The starting design was an 89-residue minibinder that laid its beta strands against an Ig-like C2-type domain of the human cell adhesion molecule CEACAM5.

Target sequence: PKPSISSNNSKPVEDKDAVAFTCEPEAQNTTYLWWVNGQSLPVSPRLQLSNGNRTLTLFNVTRNDARAYVCGIQNSVSANRSDPVTLD

Starting binder: GPIDIPVIDEDGNKTTEQIGVAPHSKNIVSIAYYAGGEDEDGEPELRFAIIKKKYLKKFLKKIKKYKNPTVKEARELLKEVIEEAEKDQ

Modelled complex:
Amino acid sequence: PKPSISSNNSKPVEDKDAVAFTCEPEAQNTTYLWWVNGQSLPVSPRLQLSNGNRTLTLFNVTRNDARAYVCGIQNSVSANRSDPVTLD
Amino acid sequence: GPIDIPVIDEDGNKTTEQIGVAPHSKNIVSIAYYAGGEDEDGEPELRFAIIKKKYLKKFLKKIKKYKNPTVKEARELLKEVIEEAEKDQ
């Protein structure tokens, strides 16, 4: 089945708020992957993976963070990706 | 869990290329990876393969020989190794 992304803050305040994206559903023996605008995640102190890579947190969001975020799930027999989610 | 490959994107910024890896059976792994193209939604095409673990190791040895691989170089190398692995099945 296709994963989805949930967000804890759909309208963050620029330069102040953090946003946490969570890849749903939670499942055992699952690898979680993340991409931004079809590219790998940049190396940045503002981007943090947690909860076994299921959660991606963006600190001090800016207008440049209004990008398409995609997560993927993978287990031993399949892989699938979410539809993109864009920050407003 | 996933393997993070340090790479340089097309803008010259440091980033990581994630390769999804999951155990399948003895000496066999499941790999999720991007093939360097886009699907109908404009997103990179996510592919999945079940291959012998020795091919994942081969990829890792080869990519370490790159000093600063680009995203494109990493994806092309992985694609080549996966194609080789699938012919060995």

Every structure and effect described here was computed by modelling the complex, and none was measured. Residues belong to the binder unless marked as the target's.

The binder's second strand made a run of hydrogen bonds, including Thr16 to target Leu41, Glu17 to target Ser40 and Gln18 to target Trp34. On the third and fourth strands, Ser30 and Ala32 met target Gln74, Tyr34 and Leu46 leaned on target Trp35, and Phe48 covered target Val77, Ser78 and Ala79.

The first variant had isoleucine in place of Ala22 and threonine in place of Val71, and its predicted affinity was higher. On the second strand, alanine had only grazed target Gln74, Asn75 and Ser76, whereas isoleucine packed against them and reached target Thr30 and Thr31. Thr71, on the second helix, just brushed target Ser40. The longer reach at position 22 may have helped, though the mutations were not separated. Both were carried forward.

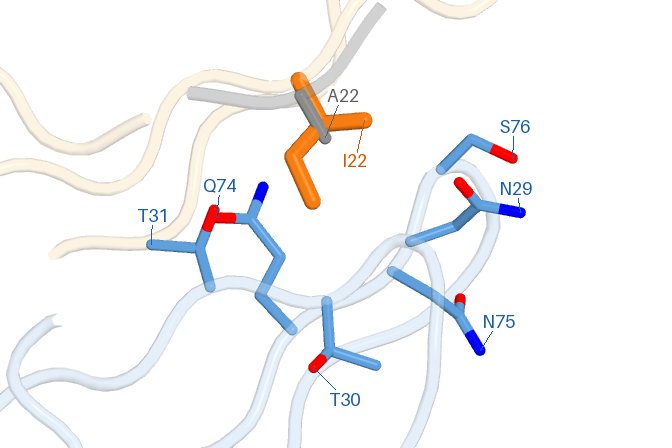
Isoleucine in place of Ala22 near target Thr31 and Gln74, with the old side chain gray, the new one orange and target residues blue. Dashes in these pictures mark polar contacts in a single prediction; the discussion ignores those that don't recur across predictions.

Serine in place of Phe48 left predicted affinity about the same. The small polar side chain kept target Ser78 but gave up target Val77 and Ala79, suggesting that the ring's wider coverage contributed little. Phenylalanine stayed.

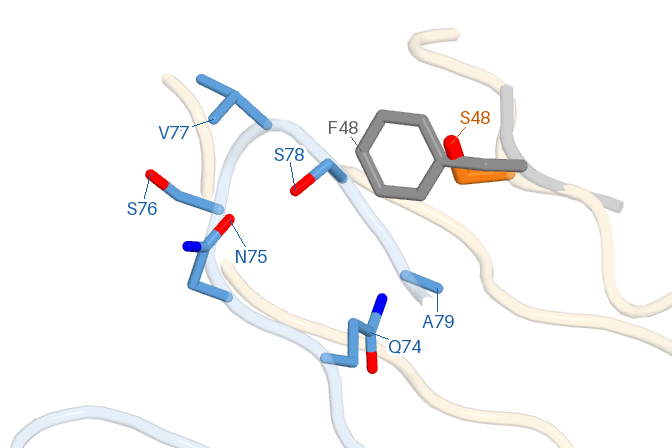
Serine in place of Phe48, beside target Val77, Ser78 and Ala79.

With valine in place of Phe48, predicted affinity again matched the best design so far. Valine touched target Ser78 and Ala79, missing only target Val77. A compact hydrophobic group apparently offered no advantage either, and it was not adopted.

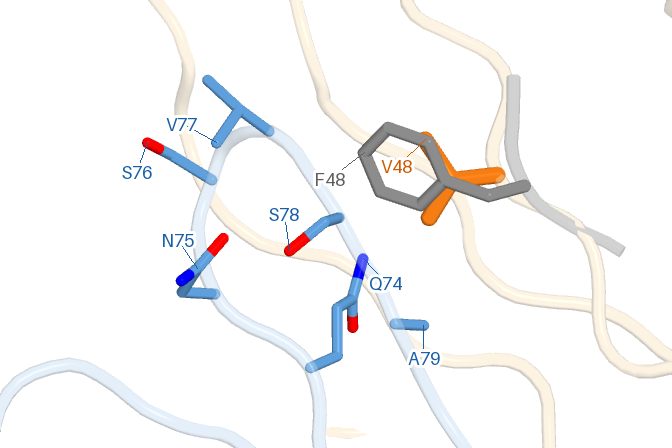
Valine in place of Phe48, along target Gln74 through Ala79.

Phenylalanine in place of Tyr34 made no real difference to predicted affinity. Removing the hydroxyl preserved packing against target Trp35 and lost the contact with target Gly38, which seemed dispensable in this setting. Tyrosine was retained.

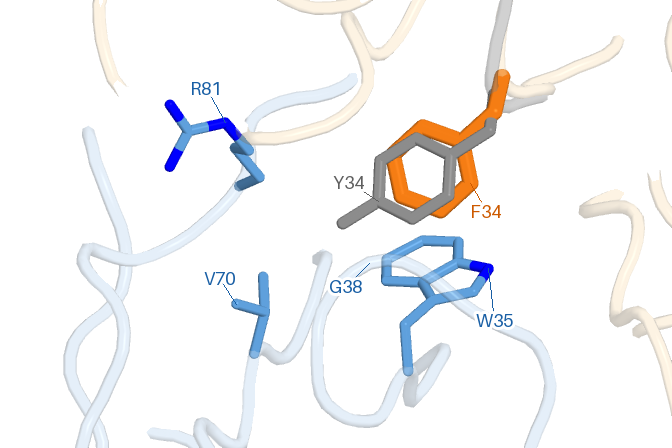
Phenylalanine in place of Tyr34, with target Trp35, Gly38 and Arg81.

Next came leucine in place of Glu10 and lysine in place of Ile22, and predicted affinity was much higher. Lys22 still packed against target Thr31, Gln74 and Asn75, and added a hydrogen bond to the backbone of target Asn29. Lysine can suit such a polar surface by laying its hydrocarbon stem across it and offering its amine to a carbonyl. Loop position 10 only skimmed target Gln39 before and after, although removing its charge could also have mattered. Both mutations were kept.

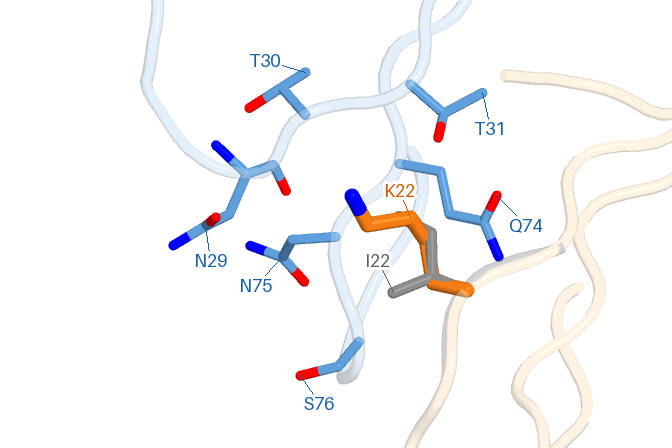
Lysine in place of Ile22, near target Asn29, Thr31, Gln74 and Asn75.

Asparagine in place of both Pro2 and His24 lowered predicted affinity. Proline had rested on target Thr31, Leu33 and Asn53, and Asn2 exchanged that packing for a hydrogen bond to the backbone of target Tyr32. Position 24 kept its bond to target Ser76. Elsewhere, Glu17 lost its bond to target Ser40, and Ser30 lost one to target Gln74. The new bond probably did not repay these losses, and the pair was dropped.

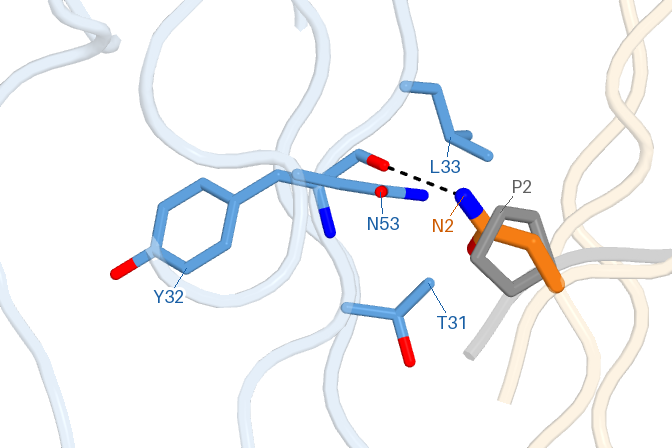
Asparagine in place of Pro2, beside target Thr31, Tyr32, Leu33 and Asn53.

Tryptophan in place of Ala32, together with leucine in place of Tyr34, gave much lower predicted affinity. Ala32 had sat against target Gln74, and Tyr34 against target Trp35, Gly38 and Arg81. The variant could not be placed reliably on the target, so its contacts are unknown. One plausible reading is that an indole could not fit where a methyl group had been.

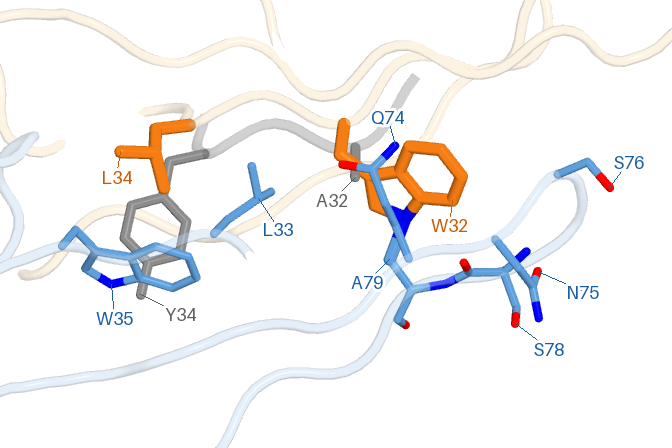
Tryptophan in place of Ala32 and leucine in place of Tyr34, with target Trp35 and Gln74.

A variant with tyrosine in place of Gln18 and methionine in place of Ala32 also had far lower predicted affinity. Gln18 had packed against target Leu33 and bonded to the backbone of target Trp34, a job well suited to a slender amide. Again, no trustworthy arrangement emerged. Both variants that enlarged Ala32 were discarded, which hints at crowding near target Gln74, but each carried another mutation.

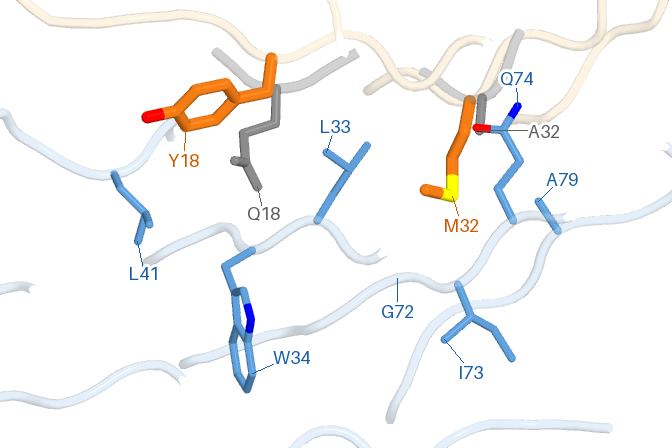
Tyrosine in place of Gln18 and methionine in place of Ala32, with target Leu33, Trp34 and Gln74.

Alanine in place of Thr15 raised predicted affinity. This second-strand threonine had touched target Ser40, Leu41 and Pro42, while alanine touched only the serine, and Leu10 now settled against target Gln39. Perhaps trimming the side chain let the binder sit more comfortably along this target loop. The variant became the best design so far.

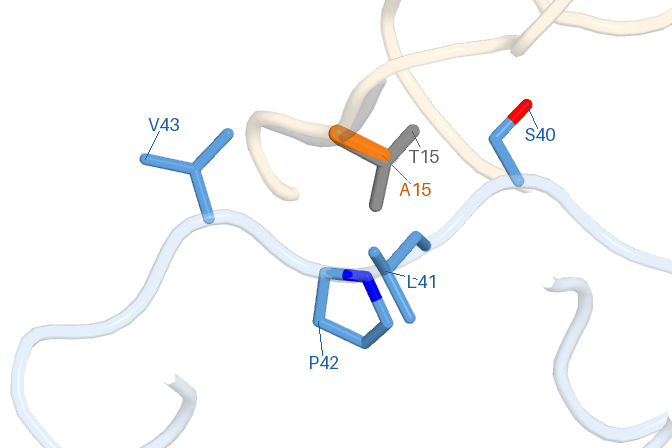
Alanine in place of Thr15, along target Ser40 through Val43.

With valine in place of Ile19 and tyrosine in place of Lys22, predicted affinity was lower. Position 19 stayed at the fringe of target Leu33. Tyr22 kept the bond to target Asn29 and spread onto target Thr30 and Ser76, but left target Gln74, which also lost a hydrogen bond from Ser30. That looser hold on the glutamine may explain the decline. Neither mutation was kept.

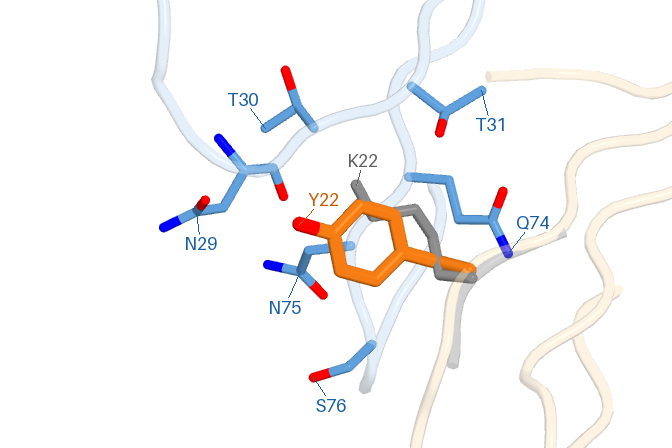
Tyrosine in place of Lys22, near target Asn29, Thr30, Gln74 and Ser76.

Methionine in place of Tyr34 and isoleucine in place of Phe48 left predicted affinity essentially unchanged. Isoleucine covered the same target residues as phenylalanine. Methionine stayed on target Trp35 but gave up target Gly38 and Arg81, including a hydrogen bond to the arginine. An aromatic ring seemed optional at both positions, though the existing residues were retained.

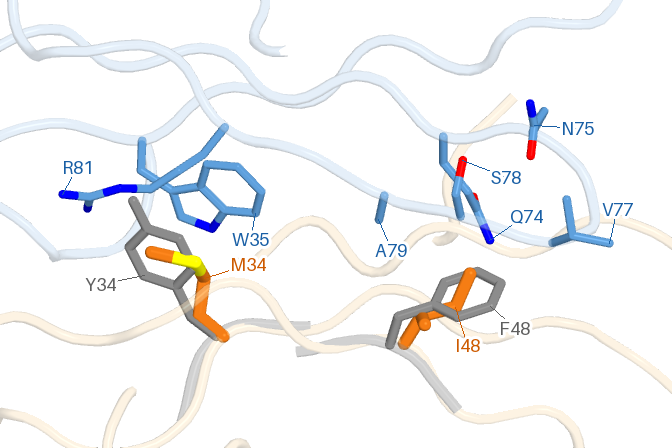
Methionine in place of Tyr34 and isoleucine in place of Phe48, with target Trp35, Val77 and Arg81.

Pairing methionine in place of Lys22 with leucine in place of Tyr34 brought predicted affinity down. Met22 packed against target Thr31, Gln74 and Asn75 but had no donor for the backbone of target Asn29. Leu34 kept only target Trp35, and Glu17 lost its bond to that residue. Similarly reduced contacts at position 34 had been tolerated before, so the missing amine is a reasonable but unproven suspect. The pair was set aside.

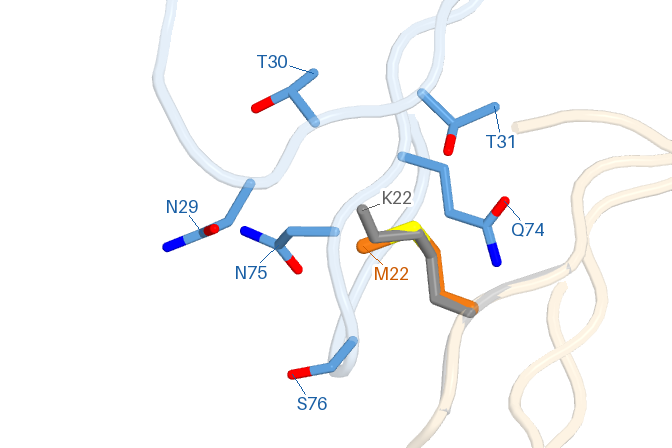
Methionine in place of Lys22, near target Asn29, Thr31, Gln74 and Asn75.

On the second helix, leucine in place of Thr71 and threonine in place of Arg75 produced lower predicted affinity. Thr71 had by now been hydrogen bonding to target Ser40, and Arg75 to the backbone of target Gly38. The nonpolar leucine lay against target Gln39 instead, and the shorter Thr75 made no lasting contact. New bonds from Leu10 and Asp11 to target Gln39 apparently did not compensate, and the helix stayed as it was.

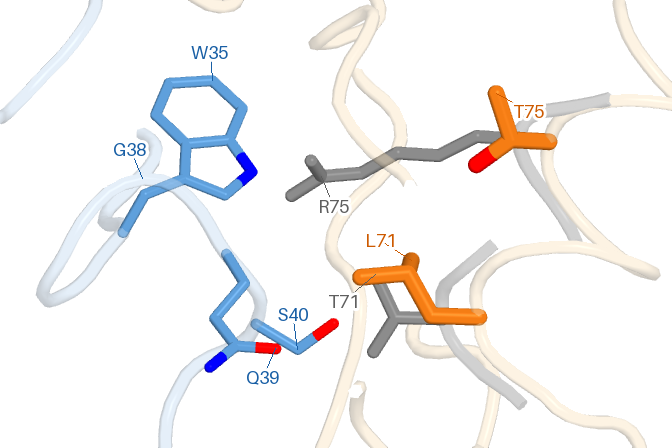
Leucine in place of Thr71 and threonine in place of Arg75, by target Gly38, Gln39 and Ser40.

Arginine in place of Glu17 was enough on its own to make predicted affinity much lower. Glutamate had hydrogen bonded to target Trp35 and Ser40, whereas arginine hardly reached target Gln39 and Ser40. Arg75 also lost its bond to target Gly38. A carboxylate can accept bonds from an indole NH and a hydroxyl, a role that the longer, positively charged donor presumably could not fill. Glutamate stayed.

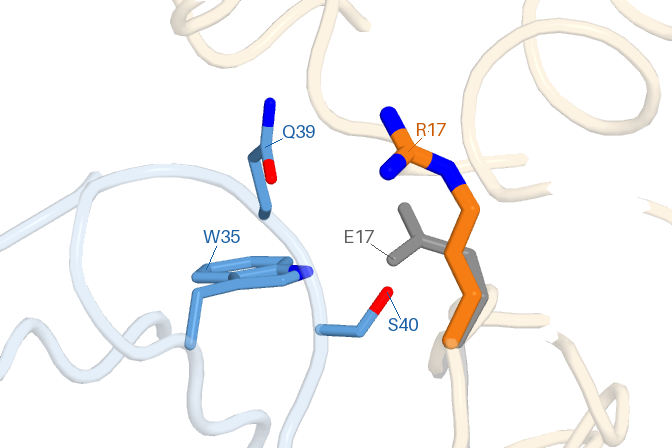
Arginine in place of Glu17, with target Trp35, Gln39 and Ser40.

The variant carrying phenylalanine in place of Ala15 and tryptophan in place of Thr16 came out lower in predicted affinity. Phe15 regained target Leu41 and Pro42, and Trp16 added target Val43 while keeping its backbone pairing. However, Leu10 came off target Gln39, and Glu17 lost its bond to target Trp35. As the earlier threonine comparison suggested, bulk here may disturb more useful contacts nearby. Both mutations were dropped.

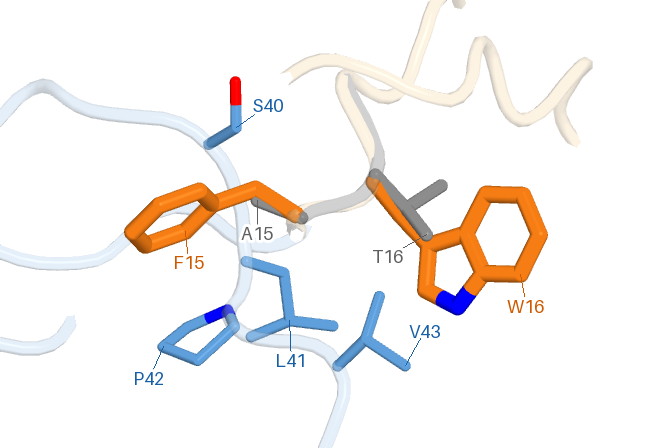
Phenylalanine in place of Ala15 and tryptophan in place of Thr16, along target Ser40 through Val43.

With alanine in place of Gly20 and tyrosine in place of Leu46, predicted affinity fell steeply. Ala20 pressed on target Thr31, Leu33 and Gln74, which glycine had scarcely touched, and Tyr46 added target Leu33 and Gly72 to leucine's contacts. Meanwhile, Val21 lost its backbone bond to target Gln74, and Tyr34 left target Gly38. The added volume may have wedged apart an already snug interface, and neither mutation was adopted.

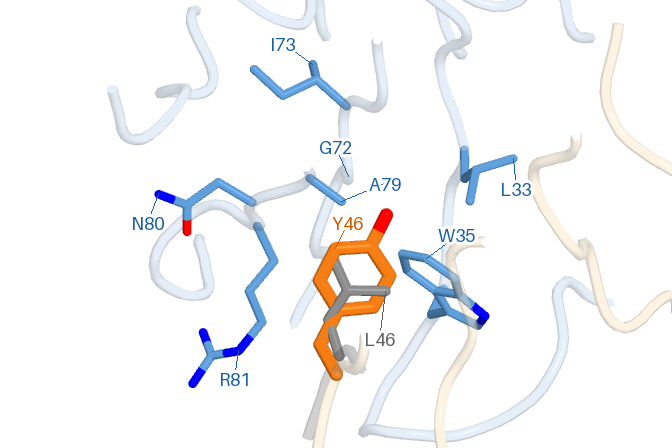
Tyrosine in place of Leu46, among target Leu33, Trp35, Gly72 and Arg81.

Histidine in place of Lys22 plus threonine in place of Phe48 gave lower predicted affinity than the best design so far. His22 kept the bond to target Asn29 and added one to target Thr31, while Thr48 traded some packing for a bond to the backbone of target Ala79. These gains do not explain the outcome. As in the Tyr22 variant, though, Ser30 lost a bond to target Gln74, so a ring at position 22 may unsettle that contact.

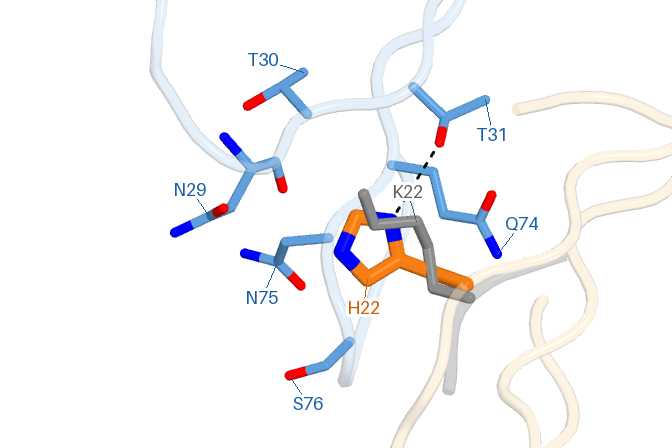
Histidine in place of Lys22, near target Asn29, Thr31 and Gln74.

The best design overall was therefore the one that introduced Ala15, with much higher predicted affinity than the start. It carried leucine in place of Glu10, alanine in place of Thr15, lysine in place of Ala22 and threonine in place of Val71.

Final binder: GPIDIPVIDLDGNKATEQIGVKPHSKNIVSIAYYAGGEDEDGEPELRFAIIKKKYLKKFLKKIKKYKNPTTKEARELLKEVIEEAEKDQ

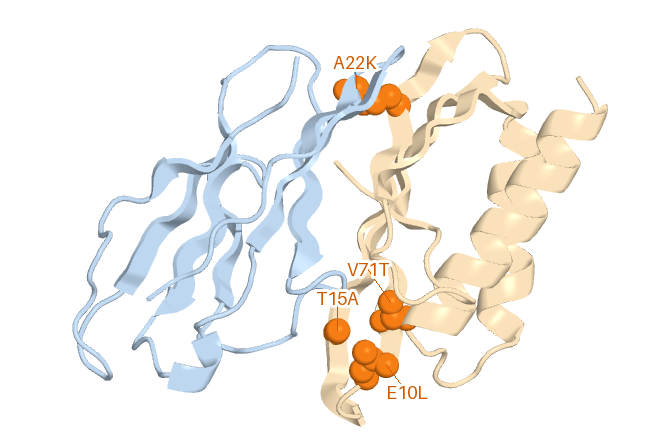
The final complex, with the target pale blue, the binder pale orange and side chains that differ from the start as orange spheres.

For this target, the predictions favor a close-fitting second strand that preserves the backbone bonds from Lys14, Thr16 and Val21 to target Val43, Leu41 and Gln74, respectively. The clearest side-chain preferences, each from a single mutation, are an acceptor such as glutamate at 17, facing target Trp35 and Ser40, and a small residue at 15. Paired mutations point less firmly to lysine at 22 reaching target Asn29, proline at 2 and glutamine at 18 against target Leu33, and the donors Thr71 and Arg75 along the target loop from Gly38 to Ser40. Ser30 should keep its hold on target Gln74.

Over target Trp35, the predictions favor leucine at 46 and accept tyrosine, phenylalanine or methionine at 34, while position 48 tolerates both small polar and larger hydrophobic residues. They argue against reversing the charge at 17, replacing Lys22 with a ring or a nonpolar chain, and adding bulk around 15, 16, 18, 20, 32 or 46, especially when extra packing comes at the expense of existing hydrogen bonds.